User: How does this 74-residue minibinder sit on its target, a bacterial FMN-binding protein with a flavin reductase domain?

Starting design: SPEWTEENRIKYDANQHLGPVWDYAEATGDPELFQMGMEGDVLAVLAYLGEVNLELAALVERILREARERAAAQ

Target: MDTRALRQCLGRFTTGVTVVTCRDGDRVHGITVNSFTSVSLEPPLVLVSIARSAKACELLAERSFAVNILGAHQRELALHFAGRPQGGLEIPWEDGRLAPRLAGCLAYLECSPWQAYNGGDHVLYLGRVEAFSHGDGEPLVFFAGVLGPLGEVGQEVLSRQVR

Structure prediction before any mutation:
């Protein structure tokens, strides 16, 4: 299997960007994830797919977590929680009902753990939605390896294809 | 948990030290390398860099070696 070609193919499926957040003892933990999907409305279920090499796999099976859907202005948060710290970035932590959240996001979903499934080199974590909210704004988008506002991502990807 | 193996802890540790790789990915506009970084896939990063930037590949190998040494010292 050509993993590079598969990764490129999968990248054609445009997504929003989330940061999944939970407590880790006295500290908070977050991880940037774009492999998020809704699963069910009754019961209200969502799914995130987390790499087994992520610390979140130690944490999420038995802990409540929040899915923070990022707005266009939050590229630095996405980079930070993807393992590239941003100097001078203040992380806008806030307390949620079940889990820590990030302030200023396009939406959030606070989840209790529902089920974890083997997904090969990932684990699929289903969460039962216990609280949620959304606001106005434009999404942060990931498409073909480019992260940014919706209109800018499309133009950047097209300019790289036209040579 | 059974998913948090020593091998996965080593990969996680190594991934926390890839700042120079992410600087390179941003500077060159390399979307494939950027995507691997967003996924935290340090072995894919190493394999890719071995084809496009041998100096950074050597850095990633050292980072992995040091992460293994830290794990062995526990």
């Amino acid at each position: 299997m050509d993993t590079r070609a598969l990764r490129q193919c999968l990248g054609r499926f445009t997504t929003g960007v989330t940061v999944v957040t939970c407590r880790d003892g006295d500290r908070v933990h977050g991880i940037t994830v774009n492999s998020f999907t809704s699963v069910s409305l009754e019961p209200p279920l969502v799914l995130v797919s987390i790499a087994r090499s992520a610390k979140a796999c130690e944490l999420l099976a038995e802990r409540s977590f929040a899915v923070n859907i990022l707005g266009a202005h939050q590229r630095e948060l996405a980079l930070h929680f993807a393992g590239r710290p941003q100097g001078g970035l203040e992380i806008p932590w806030e307390d949620g009902r079940l889990a820590p959240r990030l302030a200023g996001c396009l939406a959030y979903l606070e989840c209790s753990p529902w089920q974890a499934y083997n997904g090969g080199d990932h684990v699929l974590y289903l969460g039962r939605v216990e609280a949620f909210s959304h606001g106005d704004g434009e999404p942060l988008v990931f498409f073909a390896g480019v992260l940014g506002p919706l209109g800018e991502v499309g133009q950047e990807v097209l300019s790289r294809q036209v040579r | 948990s059974p998913e948090w193996t020593e091998e996965n802890r080593i990969k996680y540790d190594a991934n926390q030290h890839l700042g120079p790789v992410w600087d390179y990915a941003e500077a060159t506009g390399d979307p494939e390398l950027f995507q691997m970084g967003m996924e935290g896939d340090v072995l894919a990063v190493l394999a890719y860099l071995g084809e496009v930037n041998l100096e950074l590949a050597a850095l990633v190998e050292r980072i992995l070696r040091e992460a293994r040494e830290r794990a062995a010292a526990q």

Advisor: The binder's opening loop and first helix lie against target residues 52 to 58, and farther along, that helix pairs acidic side chains with target Arg75 and Arg84. The second helix covers target Phe142 and Leu147, while acids from there to the third helix meet target Arg4 and Arg7. All structures and outcomes here are a model's predictions, not laboratory measurements.

User: What does Lys11Leu do in the binder's first helix?

Advisor: It is expected to help. Both side chains rest against target Ser53, so the contacts leave the gain unexplained. This mutant becomes the working design, the basis for further mutations and comparisons.

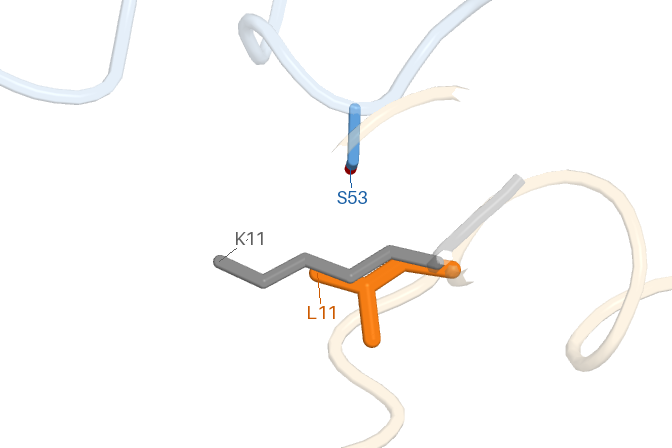
Lys11Leu beside target Ser53, with the old side chain gray, the new one orange and the target blue. Throughout, dashed lines are the polar contacts of just the one model drawn; the text counts only contacts that most of the models share.

User: What about Tyr12Phe, next door?

Advisor: It is computed to be neutral, so tyrosine stays. Tyrosine touches target Ala54 and Lys55, whereas phenylalanine keeps only Lys55, suggesting that the hydroxyl adds little.

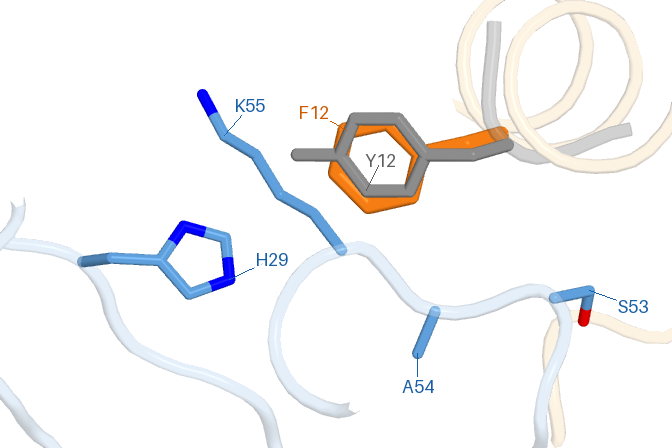
Tyr12Phe with target His29, Ser53, Ala54 and Lys55.

User: And Glu32Ala, in the second helix?

Advisor: That is expected to hurt and is dropped. Glutamate forms a salt bridge with target Arg4 and a hydrogen bond with target Gln8. Alanine's methyl group can do neither, which may be why the mutant has no reliable predicted placement.

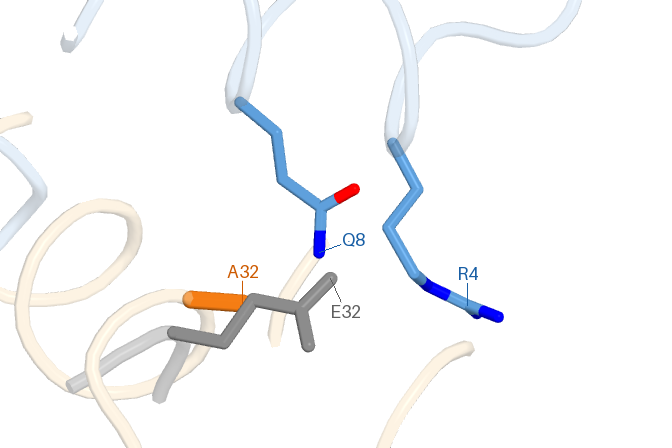
Glu32Ala with target Arg4 and Gln8.

User: How does Tyr12Trp fare?

Advisor: It is computed to be favorable and joins the working design. Tryptophan keeps tyrosine's contacts with target Ala54 and Lys55 and extends to His29. Binder Asn15 also gains a hydrogen bond to the backbone of target Ala82. Since phenylalanine makes no difference, the larger ring's reach plausibly matters.

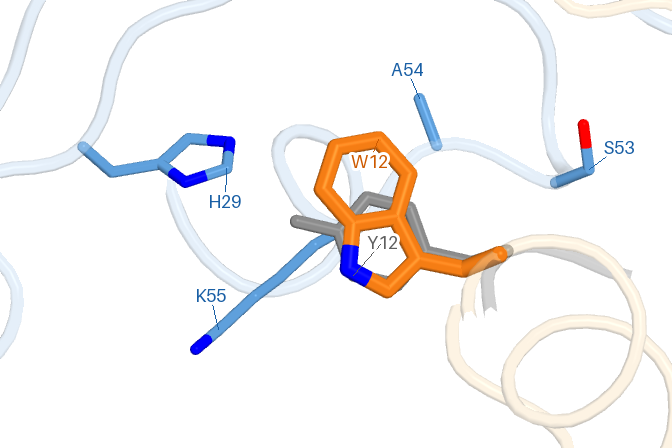
Tyr12Trp with target His29, Ser53, Ala54 and Lys55.

User: What if Glu32Tyr and Glu39Gln come together?

Advisor: The pair is expected to hurt badly, so both glutamates stay. Binder Glu32 engages target Arg4 and Gln8, and binder Glu39 forms a salt bridge with target Arg7. With both charges gone, the binder's position becomes uncertain. Lost attraction is a likely cause, though each mutation's share is unknown.

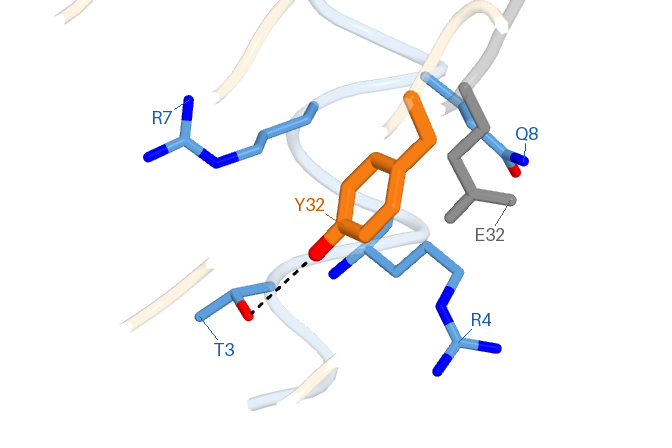
Glu32Tyr with target Thr3, Arg4, Arg7 and Gln8.

User: How about Glu3Arg with Ala44Ile?

Advisor: This mutant is computed to be strongly unfavorable and is set aside. In the binder's opening loop, Glu3 pairs with target Arg52, while Ala44 in its third helix only grazes target Arg7. The mutant cannot be placed with confidence. Repulsion between arginines, crowding by isoleucine, or both could be responsible.

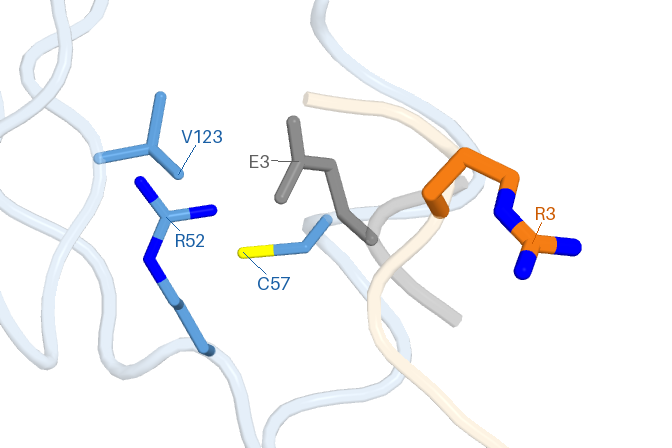
Glu3Arg, overlaid on the earlier design's pose, with target Arg52, Cys57 and Val123.

User: What happens with Trp22Tyr in the first helix?

Advisor: It is expected to hurt, and tryptophan is retained. Tryptophan spans target Leu79, Ala82 and Arg84. Tyrosine keeps Arg84 and hydrogen bonds to the Ala82 backbone but loses Leu79, and binder Glu26 stops packing against target Arg84. Broad coverage seems worth more here than the added hydrogen bond.

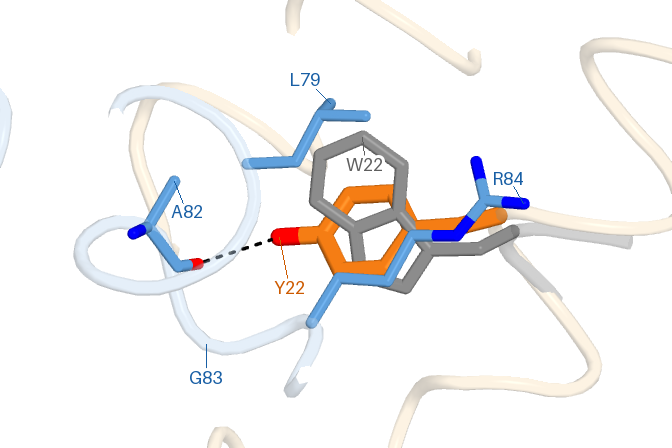
Trp22Tyr with target Leu79, Ala82, Gly83 and Arg84.

User: And Glu51Lys, in the third helix?

Advisor: It is computed to be highly unfavorable and is discarded. Glutamate forms a salt bridge with target Arg4, and with lysine no dependable arrangement emerges. The reversal probably turns attraction into repulsion, and here no second mutation shares the blame.

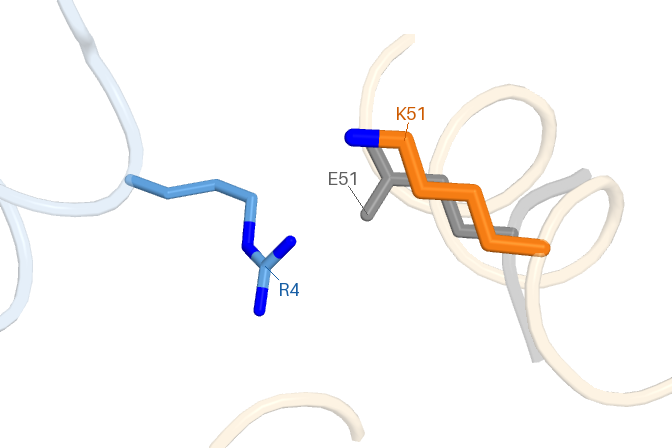
Glu51Lys with target Arg4.

User: What comes of Pro31Asn plus Met38Phe in the second helix?

Advisor: Together they are expected to help, and both enter the working design. Asparagine keeps proline's contact with target Gly145 and adds a hydrogen bond to target Arg160. Phenylalanine, like methionine, touches target Phe142 and Leu147, but trades Ala82 for Val17, Thr32 and Asn34. Binder Trp12 also reaches target Ile31. Either the polar contact or the wider packing could contribute, and this mutant cannot separate them.

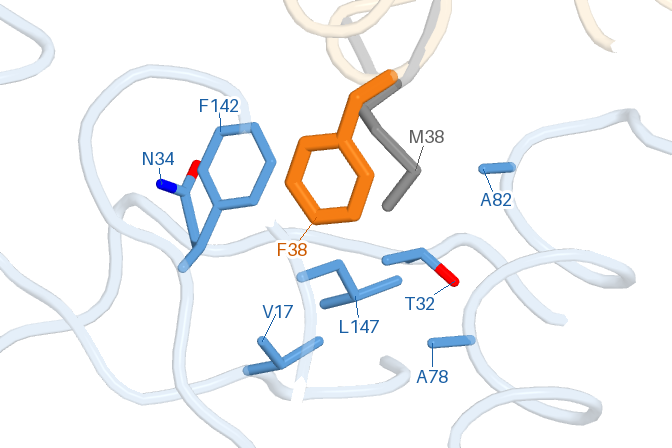
Met38Phe with target Val17, Thr32, Asn34, Ala82, Phe142 and Leu147.

User: What about Trp4Phe alongside Gln35Arg?

Advisor: That combination is expected to hurt greatly and is not kept. Binder Trp4 lies along target Ser53, Ala54 and Lys55 and hydrogen bonds to Glu58, whereas phenylalanine merely touches Glu58. At binder position 35, arginine still meets target Arg7 and Phe142 but loses glutamine's hydrogen bond to the Arg7 backbone. Either loss could matter, as could placing like charges together.

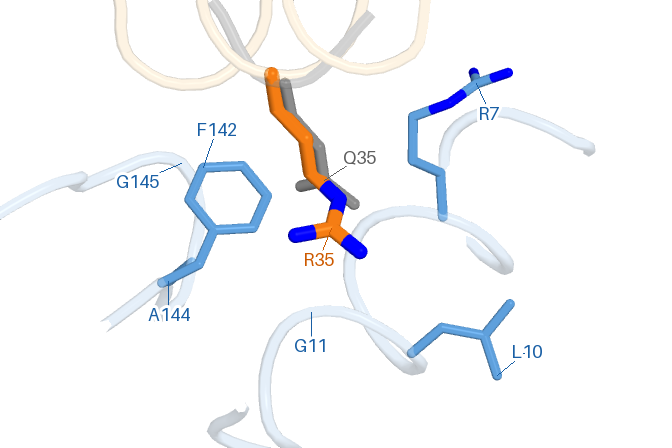
Gln35Arg with target Arg7, Leu10, Gly11 and Phe142.

User: How does Gly37Leu do in the second helix?

Advisor: It is computed to be favorable and is carried forward. Leucine, like glycine, hardly reaches target Ala82, so direct contact does not explain the gain. Replacing flexible glycine may steady the helix. Elsewhere, binder Glu32 and Asp41 gain packing against target Gln8 and Arg7, respectively, while binder Trp12 loses target Ile31.

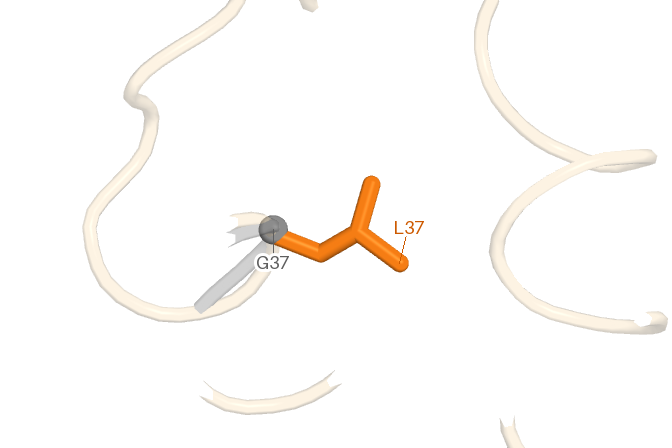
Gly37Leu, with no target residue close enough to draw.

User: And Ala44Gln?

Advisor: Essentially no change is expected, so alanine remains. Where alanine just brushes target Arg7, glutamine hydrogen bonds to target Thr3. That bond may only replace ones that both groups would make with water.

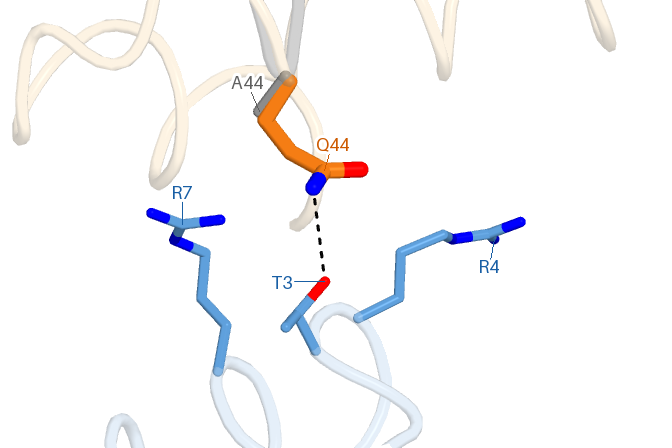
Ala44Gln with target Thr3, Arg4 and Arg7.

User: What do Phe38Ala and Asp41Thr do together?

Advisor: They are computed to be very unfavorable, and neither is adopted. Alanine gives up the ring's contacts with target Val17, Thr32, Asn34, Phe142 and Leu147. In the loop after the binder's second helix, threonine loses aspartate's salt bridge to target Arg7. Packing and charge pairing vanish together, so neither can be singled out.

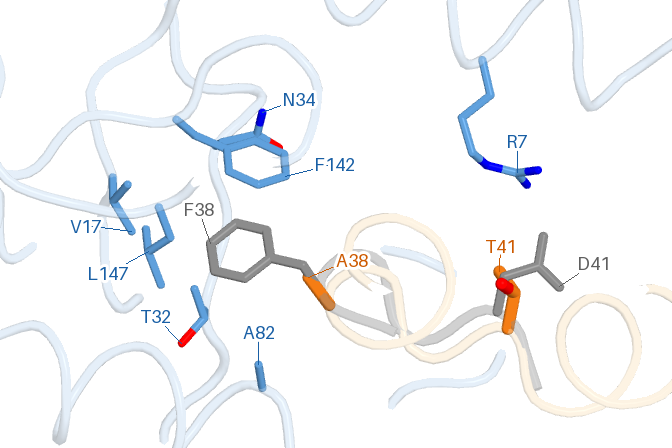
Phe38Ala and Asp41Thr with target Arg7, Val17, Thr32, Asn34, Phe142 and Leu147.

User: What if Phe38Met restores the original residue?

Advisor: The result is computed to be about even, and phenylalanine stays. Methionine keeps target Phe142 and Leu147 and regains Ala82 in place of Val17, Thr32 and Asn34. The ring's extra contacts thus seem dispensable. This hints that Pro31Asn matters in the earlier pair, although binder Leu37 has since changed the setting.

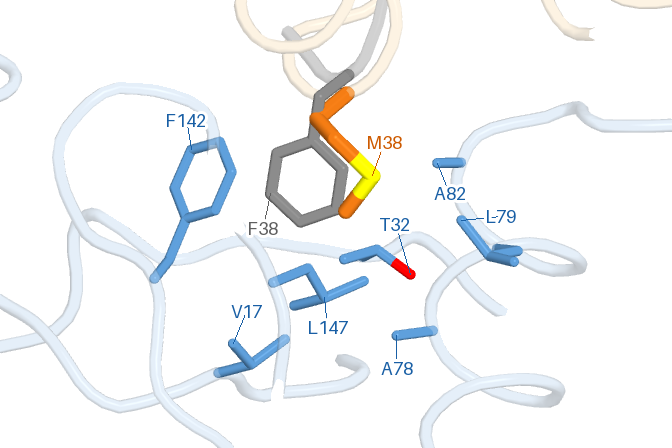
Phe38Met with target Val17, Thr32, Ala82, Phe142 and Leu147.

User: How about Phe34Trp with Leu37Phe, both in the second helix?

Advisor: These are expected to hurt severely and are left out. Binder position 34 leaves target Phe142 and Leu147, and both new rings settle against target Leu79. Binder Trp22 also loses target Ala82. The enlarged side chains may be competing for space.

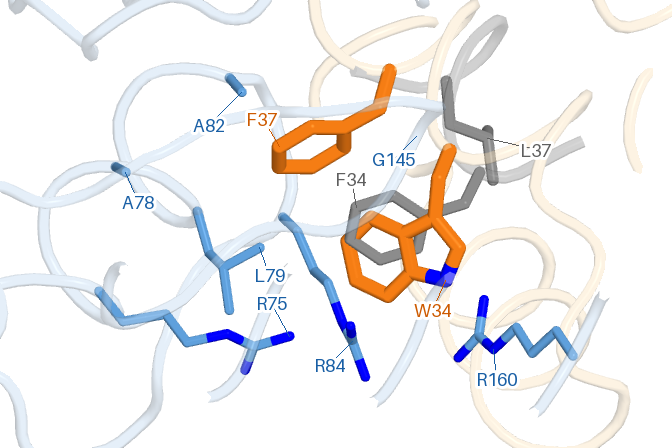
Phe34Trp and Leu37Phe with target Arg75, Leu79, Ala82 and Arg84.

User: And Phe34Trp alone?

Advisor: It is computed to be unfavorable, though less so than the pair, and is also rejected. Tryptophan keeps target Phe142 and Leu147 and adds Leu79, so its own contacts do not explain the decline, although binder Asp41 loses packing against target Arg7. The comparison suggests that Leu37Phe adds harm when tryptophan is present.

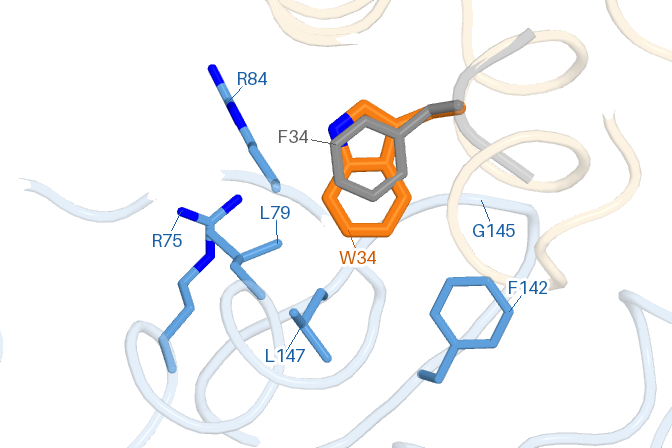
Phe34Trp with target Leu79, Phe142 and Leu147.

User: What does Phe38Val do?

Advisor: It is expected to make little difference, leaving the working design unchanged. Of the ring's target partners, valine keeps only Phe142, while binder Trp4 trades its hydrogen bond to target Glu58 for bonds to the Ser53 and Ala54 backbone. Position 38 apparently accepts several hydrophobic shapes.

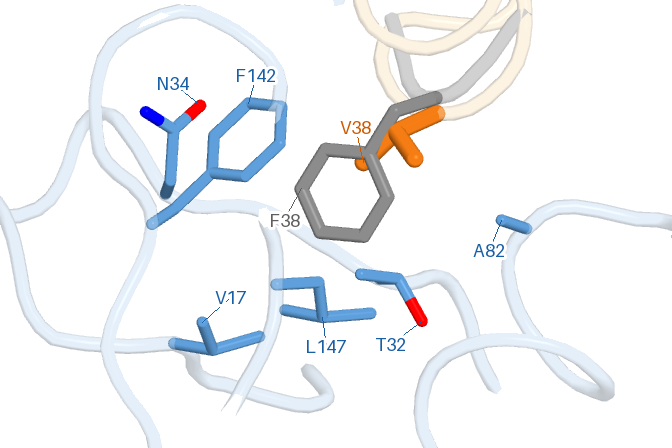
Phe38Val with target Val17, Thr32, Asn34, Phe142 and Leu147.

User: Which design comes out best, and what does this target want?

Advisor: The best carries Lys11Leu, Tyr12Trp, Pro31Asn, Gly37Leu and Met38Phe. It is computed to be far more favorable than the start, with a confidently predicted interface.

Final design: SPEWTEENRILWDANQHLGPVWDYAEATGDNELFQMLFEGDVLAVLAYLGEVNLELAALVERILREARERAAAQ

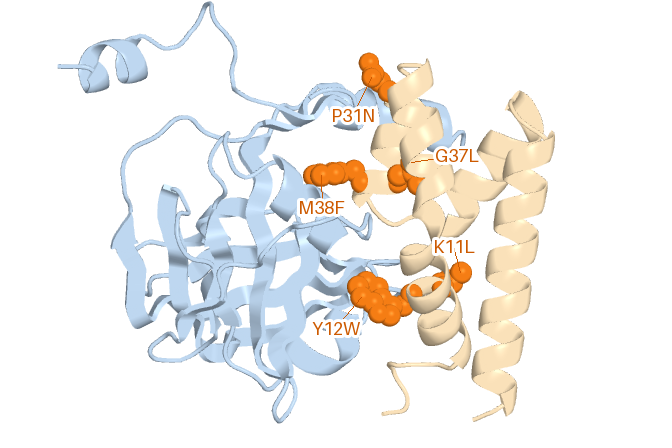
The final complex, with the target pale blue, the binder pale orange and side chains that differ from the start as orange spheres.

The predictions favor acids facing the target's arginines. Binder Glu32 and Glu51, at target Arg4, have the clearest support. Binder Glu39 and Asp41, at target Arg7, are changed only in double mutants, and binder Asp23 and Glu26, around target Arg84, go untested.

They also favor tryptophan at binder positions 12 and 22, phenylalanine at 34, and leucine at 11 and 37, while 38 accepts phenylalanine, methionine or valine. Binder Trp4, Asn31 and Gln35 seem worth keeping on evidence from paired mutations, although Asn31 touches only target Gly145 in the final model.

The predictions argue against neutralizing or reversing the interface acids, shrinking the ring at binder position 22, or enlarging the one at 34, especially alongside phenylalanine at 37.